The target is a family 2 glycosyltransferase from Desulfovibrio piger, possibly a single domain of it: MPAISVLLPVYNAAHFIEKAITSILTQTMKNFEFIIINDGSTDSSGEILQKFAHKDIRIRLVQRPNKGLISTLNEGIALARSPFIARMDADDIRTPQSAKMSI

The starting design is an antibody Fv: VH: QVQLVESGGGLVQPGGSLRLSCAASGLTLDDYLMNWVRQAPGKGLEWVSVITSIGDTYYADSVKGRFTISRHNSKNTLYLEMNSLRPEDTAVYYCARGTYTYPYAFDVWGQGTTVTVSS VL: DIQLTQSPSSLSASVGDRVTITCQASQDIGSYLNWYQQKPGKAPKLLIYDASKLQTGVPSRFSASGSGTDFTFTISSLQPEDIATYYCQHDYGDGGGLWTFGGGTKVEIK

Predicted complex (target, then binder):
Amino acid sequence: MPAISVLLPVYNAAHFIEKAITSILTQTMKNFEFIIINDGSTDSSGEILQKFAHKDIRIRLVQRPNKGLISTLNEGIALARSPFIARMDADDIRTPQSAKMSI
Amino acid sequence: QVQLVESGGGLVQPGGSLRLSCAASGLTLDDYLMNWVRQAPGKGLEWVSVITSIGDTYYADSVKGRFTISRHNSKNTLYLEMNSLRPEDTAVYYCARGTYTYPYAFDVWGQGTTVTVSS
Amino acid sequence: DIQLTQSPSSLSASVGDRVTITCQASQDIGSYLNWYQQKPGKAPKLLIYDASKLQTGVPSRFSASGSGTDFTFTISSLQPEDIATYYCQHDYGDGGGLWTFGGGTKVEIK
């Protein structure tokens, strides 16, 4: 189905997530799912993520109480429909790795 | 107090056209994923189409090229323009709001409007 | 493409009975399954999302569980107002726009 599953864990990243999400959504490679897990943020991260989820059906947003990064990454891997998973961090907008990268 | 009300259904001959409307109250349509879902007589539910908050549209294969989903933001109204209608398009048509968290579900439904395609 | 197979297609039970409905996915879908109730002549109503989470206002006699390919919906004590057809639904989610419903299970009172 999707060629790549992009995984974005979010915790208190309101400052960064708009640019991070936009950089993925505007990639030339279009055939991906975008799994975003809000790990119980206490800032405006959740509100920002909700707006993006209504804009693009490739986004799969999960919002739930904090469980920590490792639990969040494991949850995202379990949700992924592609055998190829790319992790992105909310503050990583410089040079995301190639969509062909294997995890 | 969110409400969706469909209208525009009726009897039409095969090959004909019809435009369905869904008026929304208690929500702003362009903030949500908005859908059409249909149900043929005695049959199950079938998703038909979705429009995103920024206007991107997607269709089930059974209606692609014949149906057009659209939205008029100032009227807060969703539309389904149906062309080249076939007898198998006979159904109750519901508009439905998609949830914004995964897995996507349909959490608000209208009462439906009936389309009958027969000669 | 993902197919959802509901069993049984119909059932009859007495008031107070425990009712169990199954939904089987053609491949592993994690917990990405929702359940709807449709009473005769009415629009569907979301009861359960994410395999097991009750929607606000849904009576506690309704529950569901499962993950992967096998999902179960339960009414612990059937009431007369529970006469309905119940549907499972999966979001296909690949940008192709396929939201898949099961075939439905009609529940009647003996």

The site runs from helical Gln50, through a loop bearing His54, Lys55 and Ile57, into a strand bearing Ile59, Arg60 and Leu61. The heavy chain covers this stretch, while the light chain meets Met1, Arg60, Leu79 and Arg81. Antibody residues are prefixed H: or L:, target residues have no prefix, and numbering is sequential along each chain. All structures and outcomes here are computed, not measured. Each step is made on the running best and compared with it.

The first substitution is H:Ile54Pro, in CDR-H2, where the isoleucine rests against Lys55. The predicted effect is strongly negative. The model cannot place the variant reliably; proline probably distorts a loop whose neighboring H:Ser53 hydrogen-bonds to the target backbone.

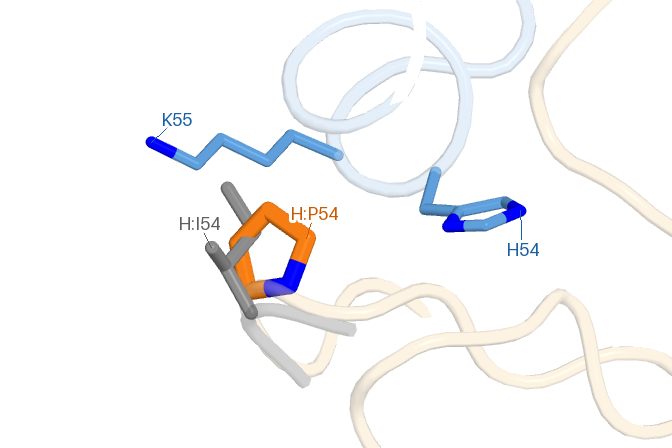
H:Ile54Pro near His54 and Lys55, overlaid on the earlier pose, with the old side chain gray, the new one orange and target residues blue. Throughout, dashed lines are the polar contacts of just the one model drawn; the text counts only contacts that most of the models share.

L:Tyr92Asp replaces a CDR-L3 ring that packs against Met1, at a position whose backbone hydrogen-bonds to Arg81. The substitution is predicted to be tolerated, with no clear gain, and is not kept. Aspartate preserves the backbone bond and forms a salt bridge with Arg81, which may simply offset the lost Met1 packing.

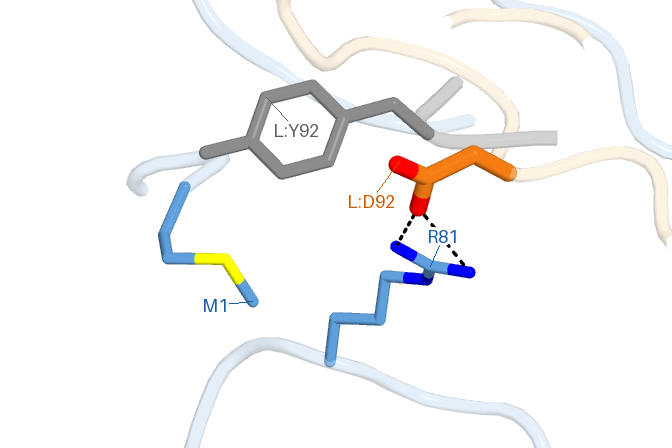
L:Tyr92Asp with Met1 and Arg81.

The next step combines H:Ser53Asn, H:Tyr100Arg and L:Tyr32Val. The serine packs against His54 and hydrogen-bonds to its backbone, the CDR-H3 tyrosine lies against Gln50 and His54, and the CDR-L1 tyrosine against Leu79. The calculation strongly disfavors the trio. No dependable pose emerges, and although losing aromatic surface on both chains is a plausible cause, no substitution can be singled out.

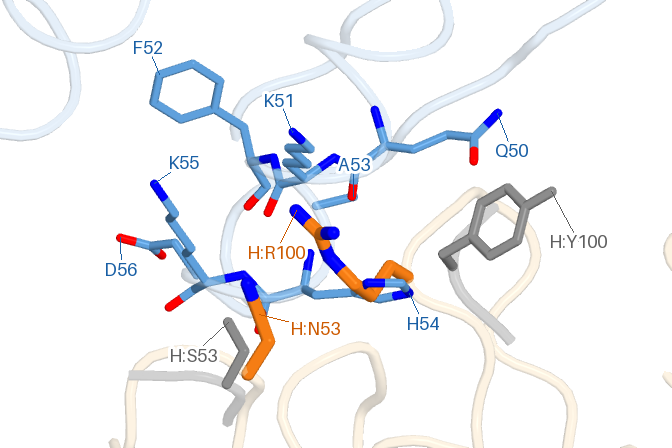
H:Tyr100Arg and H:Ser53Asn along Gln50 to Asp56, overlaid on the earlier pose.

H:Thr52Ile, H:Tyr100Leu and L:Gly95Ser alter a threonine touching Lys55, the ring beside Gln50 and His54, and a CDR-L3 glycine with no lasting target contact. By the model, this variant is far less likely to bind. Its placement is uncertain. Leucine lacks tyrosine's flat face and hydroxyl, which may matter, but either companion substitution could also be responsible.

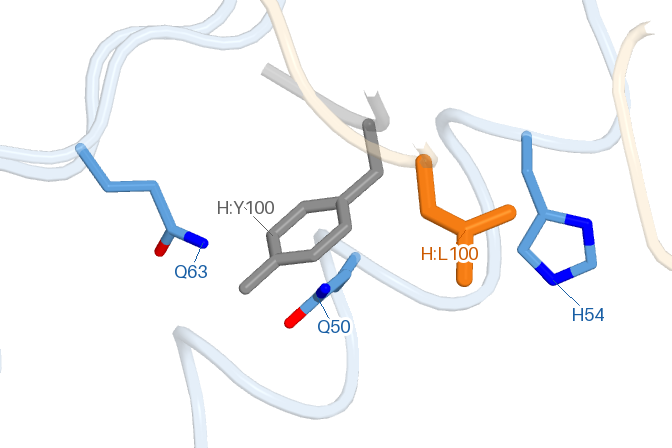
H:Tyr100Leu with Gln50, His54 and Gln63.

H:Ser53Gly comes with L:Asp94Tyr and L:Gly95Val. The serine bonds to His54, the aspartate lies against Met1, and the glycine makes no consistent contact. The modelled interface deteriorates sharply, leaving no trustworthy pose. Glycine removes the serine hydroxyl, while the bulkier light-chain residues may restrict the glycine-rich CDR-L3.

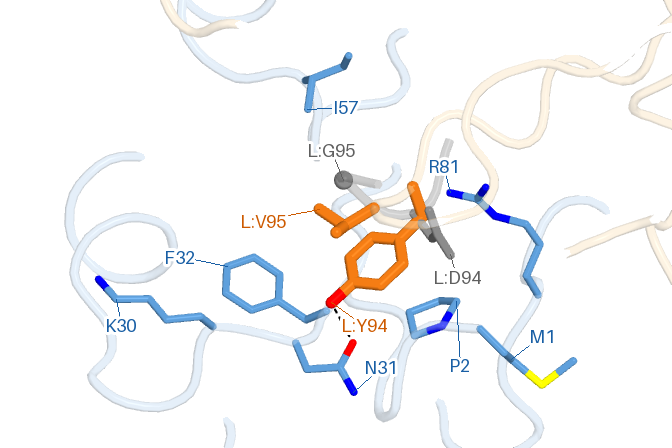
L:Asp94Tyr and L:Gly95Val near Met1, Pro2, Asn31 and Arg81.

H:Leu33His, H:Ser53Asp and H:Tyr102Gln change two neighbors of His54, in CDR-H1 and CDR-H2, and a CDR-H3 tyrosine. That tyrosine packs against and hydrogen-bonds to Arg60, and pairs backbone to backbone with Leu61. The set is predicted to be very damaging. The complex is too uncertain to read, but burying more polar groups around His54 could cost more in lost hydration than it returns.

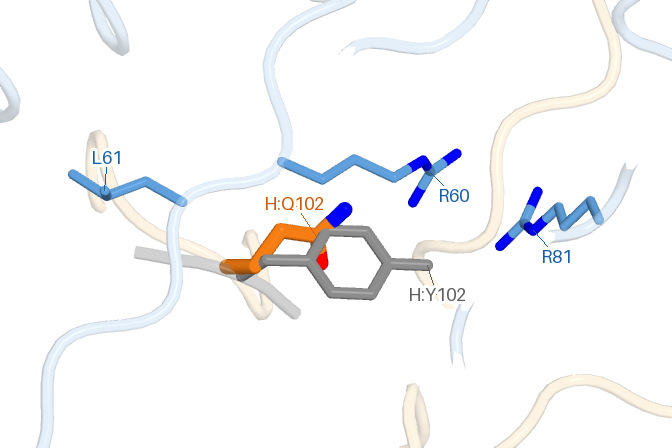
H:Tyr102Gln near Arg60, Leu61 and Arg81, overlaid on the earlier pose.

H:Leu33Gly, on its own, removes the leucine side chain that lies against His54. The predicted effect is large and negative. The model finds no settled arrangement, which suggests that this position needs nonpolar bulk to support the histidine, the surrounding antibody loops, or both.

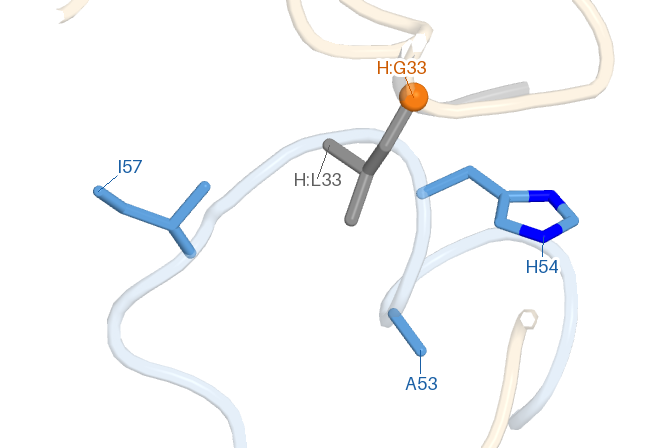
H:Leu33Gly near Ala53, His54 and Ile57, overlaid on the earlier pose.

H:Ser53Val, H:Tyr58Trp and H:Tyr102Met act on the serine at His54, a CDR-H2 ring against Ile57, and the tyrosine at Arg60 and Leu61. Together they are heavily disfavored by the calculation. With no reliable pose, the cause stays open: valine cannot make a side-chain hydrogen bond, and tryptophan may crowd Ile57.

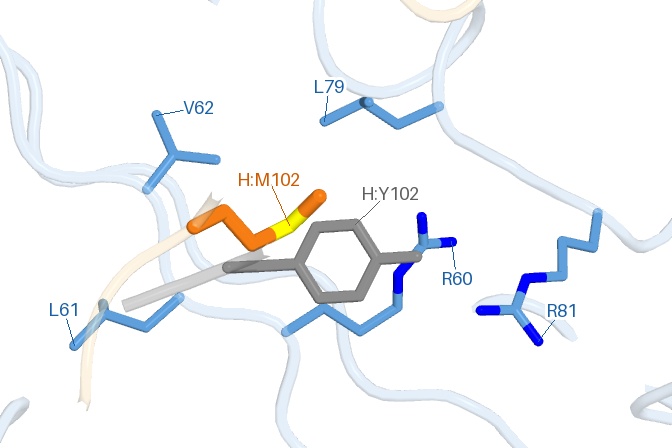
H:Tyr102Met near Arg60, Leu61, Val62, Leu79 and Arg81.

H:Tyr100Leu returns, now with H:Tyr102Lys and L:Gly93Ser. The tyrosines contact Gln50 and His54, and Arg60 and Leu61, respectively, while the glycine only grazes Arg81. The model rates binding as much less likely and cannot position the antibody with confidence. Besides the loss of the rings, lysine would bring a positive charge near Arg60, a possible source of repulsion.

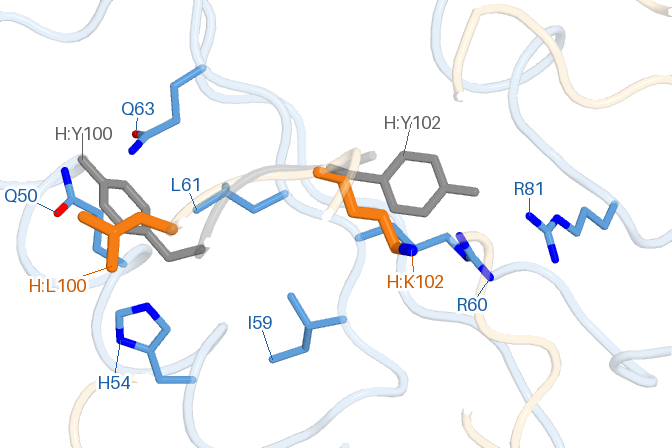
H:Tyr102Lys and H:Tyr100Leu near Gln50, His54, Arg60 and Leu61, overlaid on the earlier pose.

The following step joins H:Leu33Phe, H:Tyr102Ile and L:Tyr92His. The old residues meet, in turn, His54; Arg60 and Leu61; and Met1 and Arg81. The modelled interface improves, and all three substitutions enter the running best.

H:Phe33 reaches Ile57 as well as His54. L:His92 leaves Met1, packs against Arg60 and Arg81, and hydrogen-bonds to Arg81. H:Ile102 only brushes Leu61, so the tyrosine's contacts there prove dispensable in this combination. Nearby, the H:Tyr100 backbone gains hydrogen bonds to Gln50 and His54, and H:Pro103 settles against Ala53. Fuller packing and a reseated CDR-H3 probably contribute, though the credit cannot be divided among the substitutions.

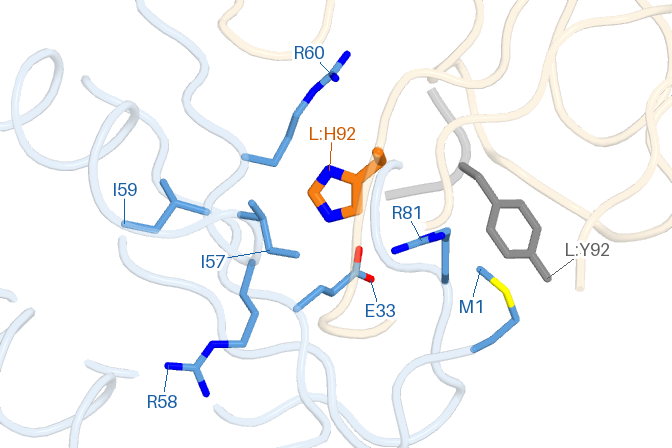
L:Tyr92His near Met1, Ile57, Ile59, Arg60 and Arg81.

H:Tyr100Arg is now tried alone, replacing a residue that both packs against and makes backbone hydrogen bonds to Gln50 and His54. It is predicted to be severely damaging. Only the backbone bond to His54 survives at this position, and L:Gln27 also loses touch with Met1. A flexible, charged side chain apparently cannot replace the ring's broad contact surface.

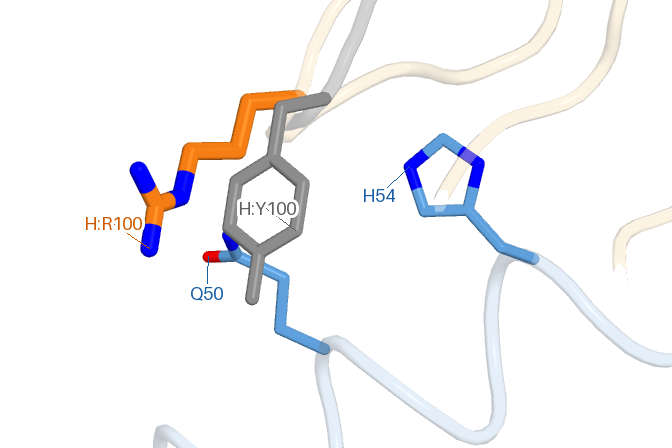
H:Tyr100Arg with Gln50 and His54.

H:Thr52Ser, L:Gly96Asp and L:Trp99Pro change the threonine against Lys55, a glycine without regular target contact, and a tryptophan at the fringe of Ile57. The calculation disfavors this variant by a wide margin and offers no firm pose. So few direct contacts explain little. Tryptophans at this end of CDR-L3 often pack against the heavy chain, so proline may disturb the antibody itself.

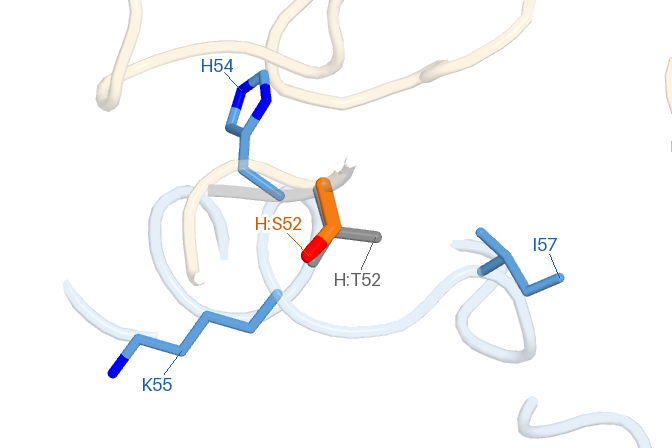
H:Thr52Ser near His54, Lys55 and Ile57, overlaid on the earlier pose.

Next come H:Phe33His, H:Tyr58Met and H:Thr101His. The phenylalanine spans His54 and Ile57, the tyrosine also lies on Ile57, and the threonine's backbone bonds to Gln50. The predicted effect is strongly negative, and the binding arrangement is unresolved. Making one of Ile57's partners polar and another flexible may loosen that nonpolar patch, though the change at H:Thr101 could matter too.

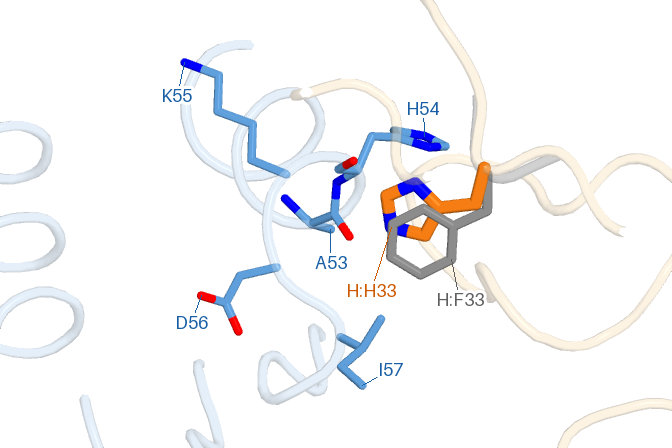
H:Phe33His along Ala53 to Ile57, overlaid on the earlier pose.

H:Tyr100Phe removes just the hydroxyl from the residue lying against, and backbone-bonded to, Gln50 and His54. The modelled interface deteriorates, though less than with arginine. Phenylalanine retains the backbone bonds and the Gln50 packing but no longer packs against His54. The ring seems to do much of the work, with the hydroxyl perhaps helping to seat it.

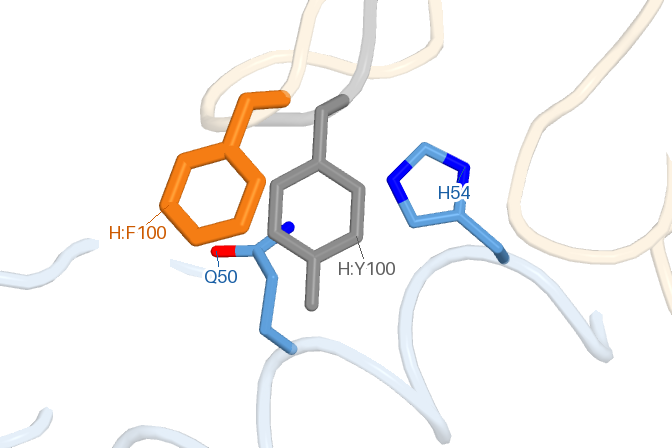
H:Tyr100Phe with Gln50 and His54.

H:Phe33Tyr, H:Thr99Leu and L:Asp28Glu enlarge the ring against His54 and Ile57 and two residues that lightly touch His54 and Arg81, respectively. By the model, the variant is far less likely to bind. No convincing pose remains to inspect, but both heavy-chain substitutions add bulk near His54 and may overcrowd it.

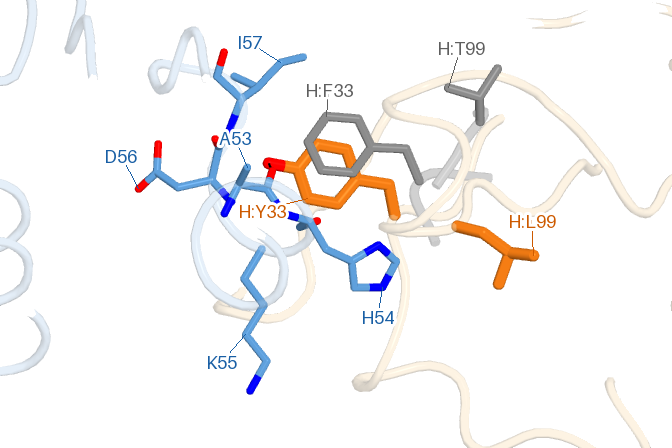
H:Phe33Tyr and H:Thr99Leu along Ala53 to Ile57.

H:Pro103Ala replaces a CDR-H3 proline that packs against Ala53 and His54. The substitution is predicted to be advantageous and joins the running best.

Alanine itself makes only a glancing contact with Arg60, and the gains appear elsewhere. H:Thr99 now hydrogen-bonds to His54, H:Ser53 bonds to the Lys55 backbone, and H:Phe33 extends its packing to Asp56. In exchange, H:Tyr100 loses its backbone bond to Gln50, and L:His92 its packing on Arg81. Removing proline's ring probably lets the heavy-chain loops close more snugly around His54.

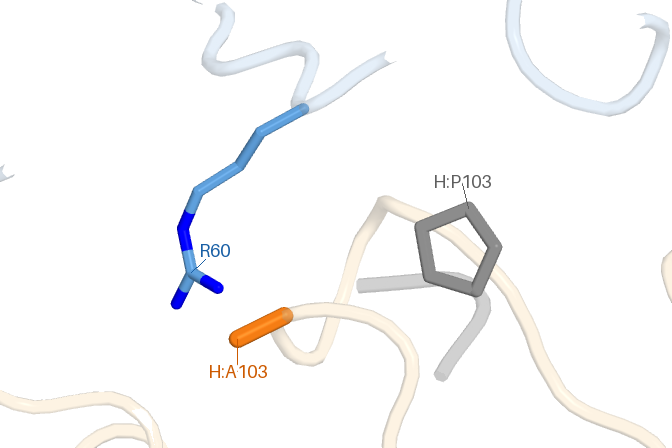
H:Pro103Ala beside Arg60, with the earlier antibody overlaid on the new pose.

H:Phe33Tyr, this time alone, adds a hydroxyl to the ring that now contacts His54, Asp56 and Ile57. The calculation strongly disfavors it, and the model no longer settles on a pose. The hydroxyl likely lacks either room or a hydrogen-bonding partner here. This substitution could by itself explain the poor outcome of its earlier combination.

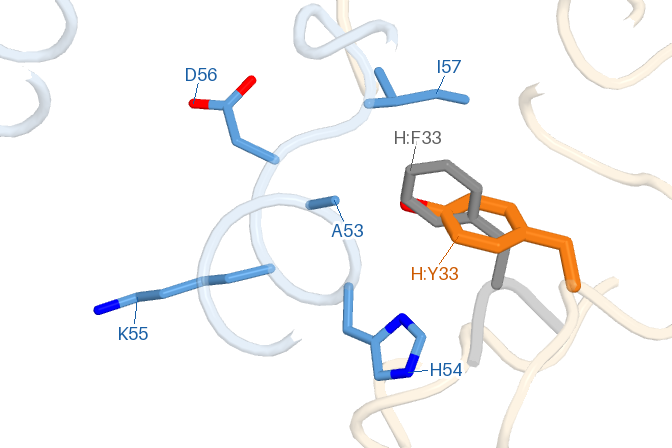
H:Phe33Tyr along Ala53 to Ile57.

H:Phe33Tyr is then combined with H:Thr52Tyr and H:Tyr104Arg. The phenylalanine lies against His54, Asp56 and Ile57, and the threonine against Lys55. H:Tyr104, in CDR-H3, packs against His54 and Arg60 and hydrogen-bonds to the backbones of Ala53, Ile59 and Leu61. The modelled interface deteriorates greatly.

H:Tyr33 scarcely reaches His54, while H:Tyr52 packs against His54 and Ile57. H:Arg104 packs against Ile57 and bonds to its backbone, but sits near the like-charged Arg60. H:Ile102 gains contacts with Arg60 and Val62, yet H:Thr99 and H:Tyr100 lose their bonds to His54, and H:Ser53 its bond to Lys55. The disrupted network and charge repulsion probably outweigh the gains, although H:Phe33Tyr is already strongly disfavored alone.

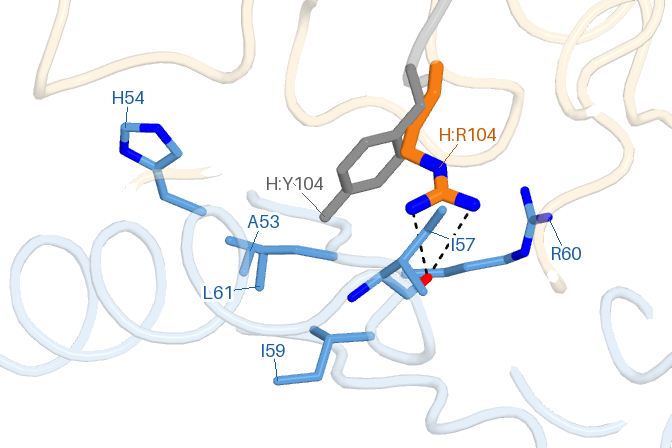
H:Tyr104Arg near Ala53, His54, Ile57, Ile59, Arg60 and Leu61.

The best design overall carries H:Leu33Phe, H:Tyr102Ile, H:Pro103Ala and L:Tyr92His. Its modelled interface is confidently placed and greatly improved over the start: VH: QVQLVESGGGLVQPGGSLRLSCAASGLTLDDYFMNWVRQAPGKGLEWVSVITSIGDTYYADSVKGRFTISRHNSKNTLYLEMNSLRPEDTAVYYCARGTYTIAYAFDVWGQGTTVTVSS VL: DIQLTQSPSSLSASVGDRVTITCQASQDIGSYLNWYQQKPGKAPKLLIYDASKLQTGVPSRFSASGSGTDFTFTISSLQPEDIATYYCQHDHGDGGGLWTFGGGTKVEIK

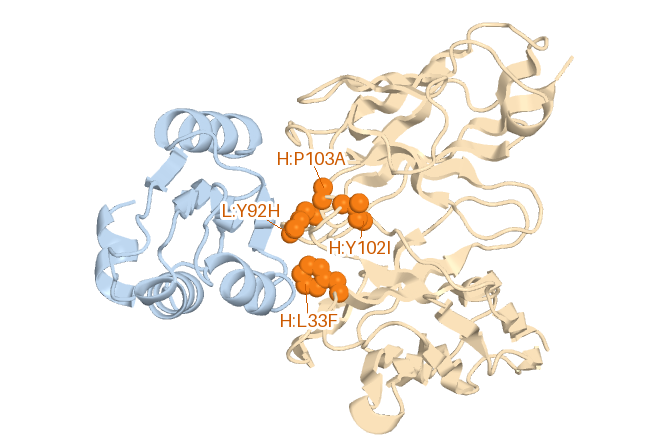
The whole final complex, with the target pale blue, the antibody pale orange and side chains that differ from the start as orange spheres.

The predictions favor a close fit around the target's His54 loop. Position H:33 suits a sizable nonpolar side chain, with phenylalanine spanning His54, Asp56 and Ile57. Small hydroxyl-bearing residues at H:53 and H:99 supply hydrogen bonds, while H:Thr52 and H:Ile54 cover Lys55, and H:Tyr58 and L:Leu98 cover Ile57. Tyrosine is preferred at H:100, where it ends up packing across Gln50, Ala53, His54, Leu61 and Gln63 and hydrogen-bonding to the glutamines. Alanine is favored over proline at H:103, beside the H:Tyr104 that bonds to the target backbone.

Around Arg60, the modelled interface relies on acidic and aromatic partners: salt bridges from L:Asp50 and L:Asp91, and packing from L:Tyr32, L:His92 and H:Tyr104. The predictions argue against glycine or tyrosine at H:33, proline at H:54, and arginine or phenylalanine at H:100. Replacing H:Ser53 or adding positive charge near Arg60 also looks unfavorable, though that evidence comes only from combined substitutions.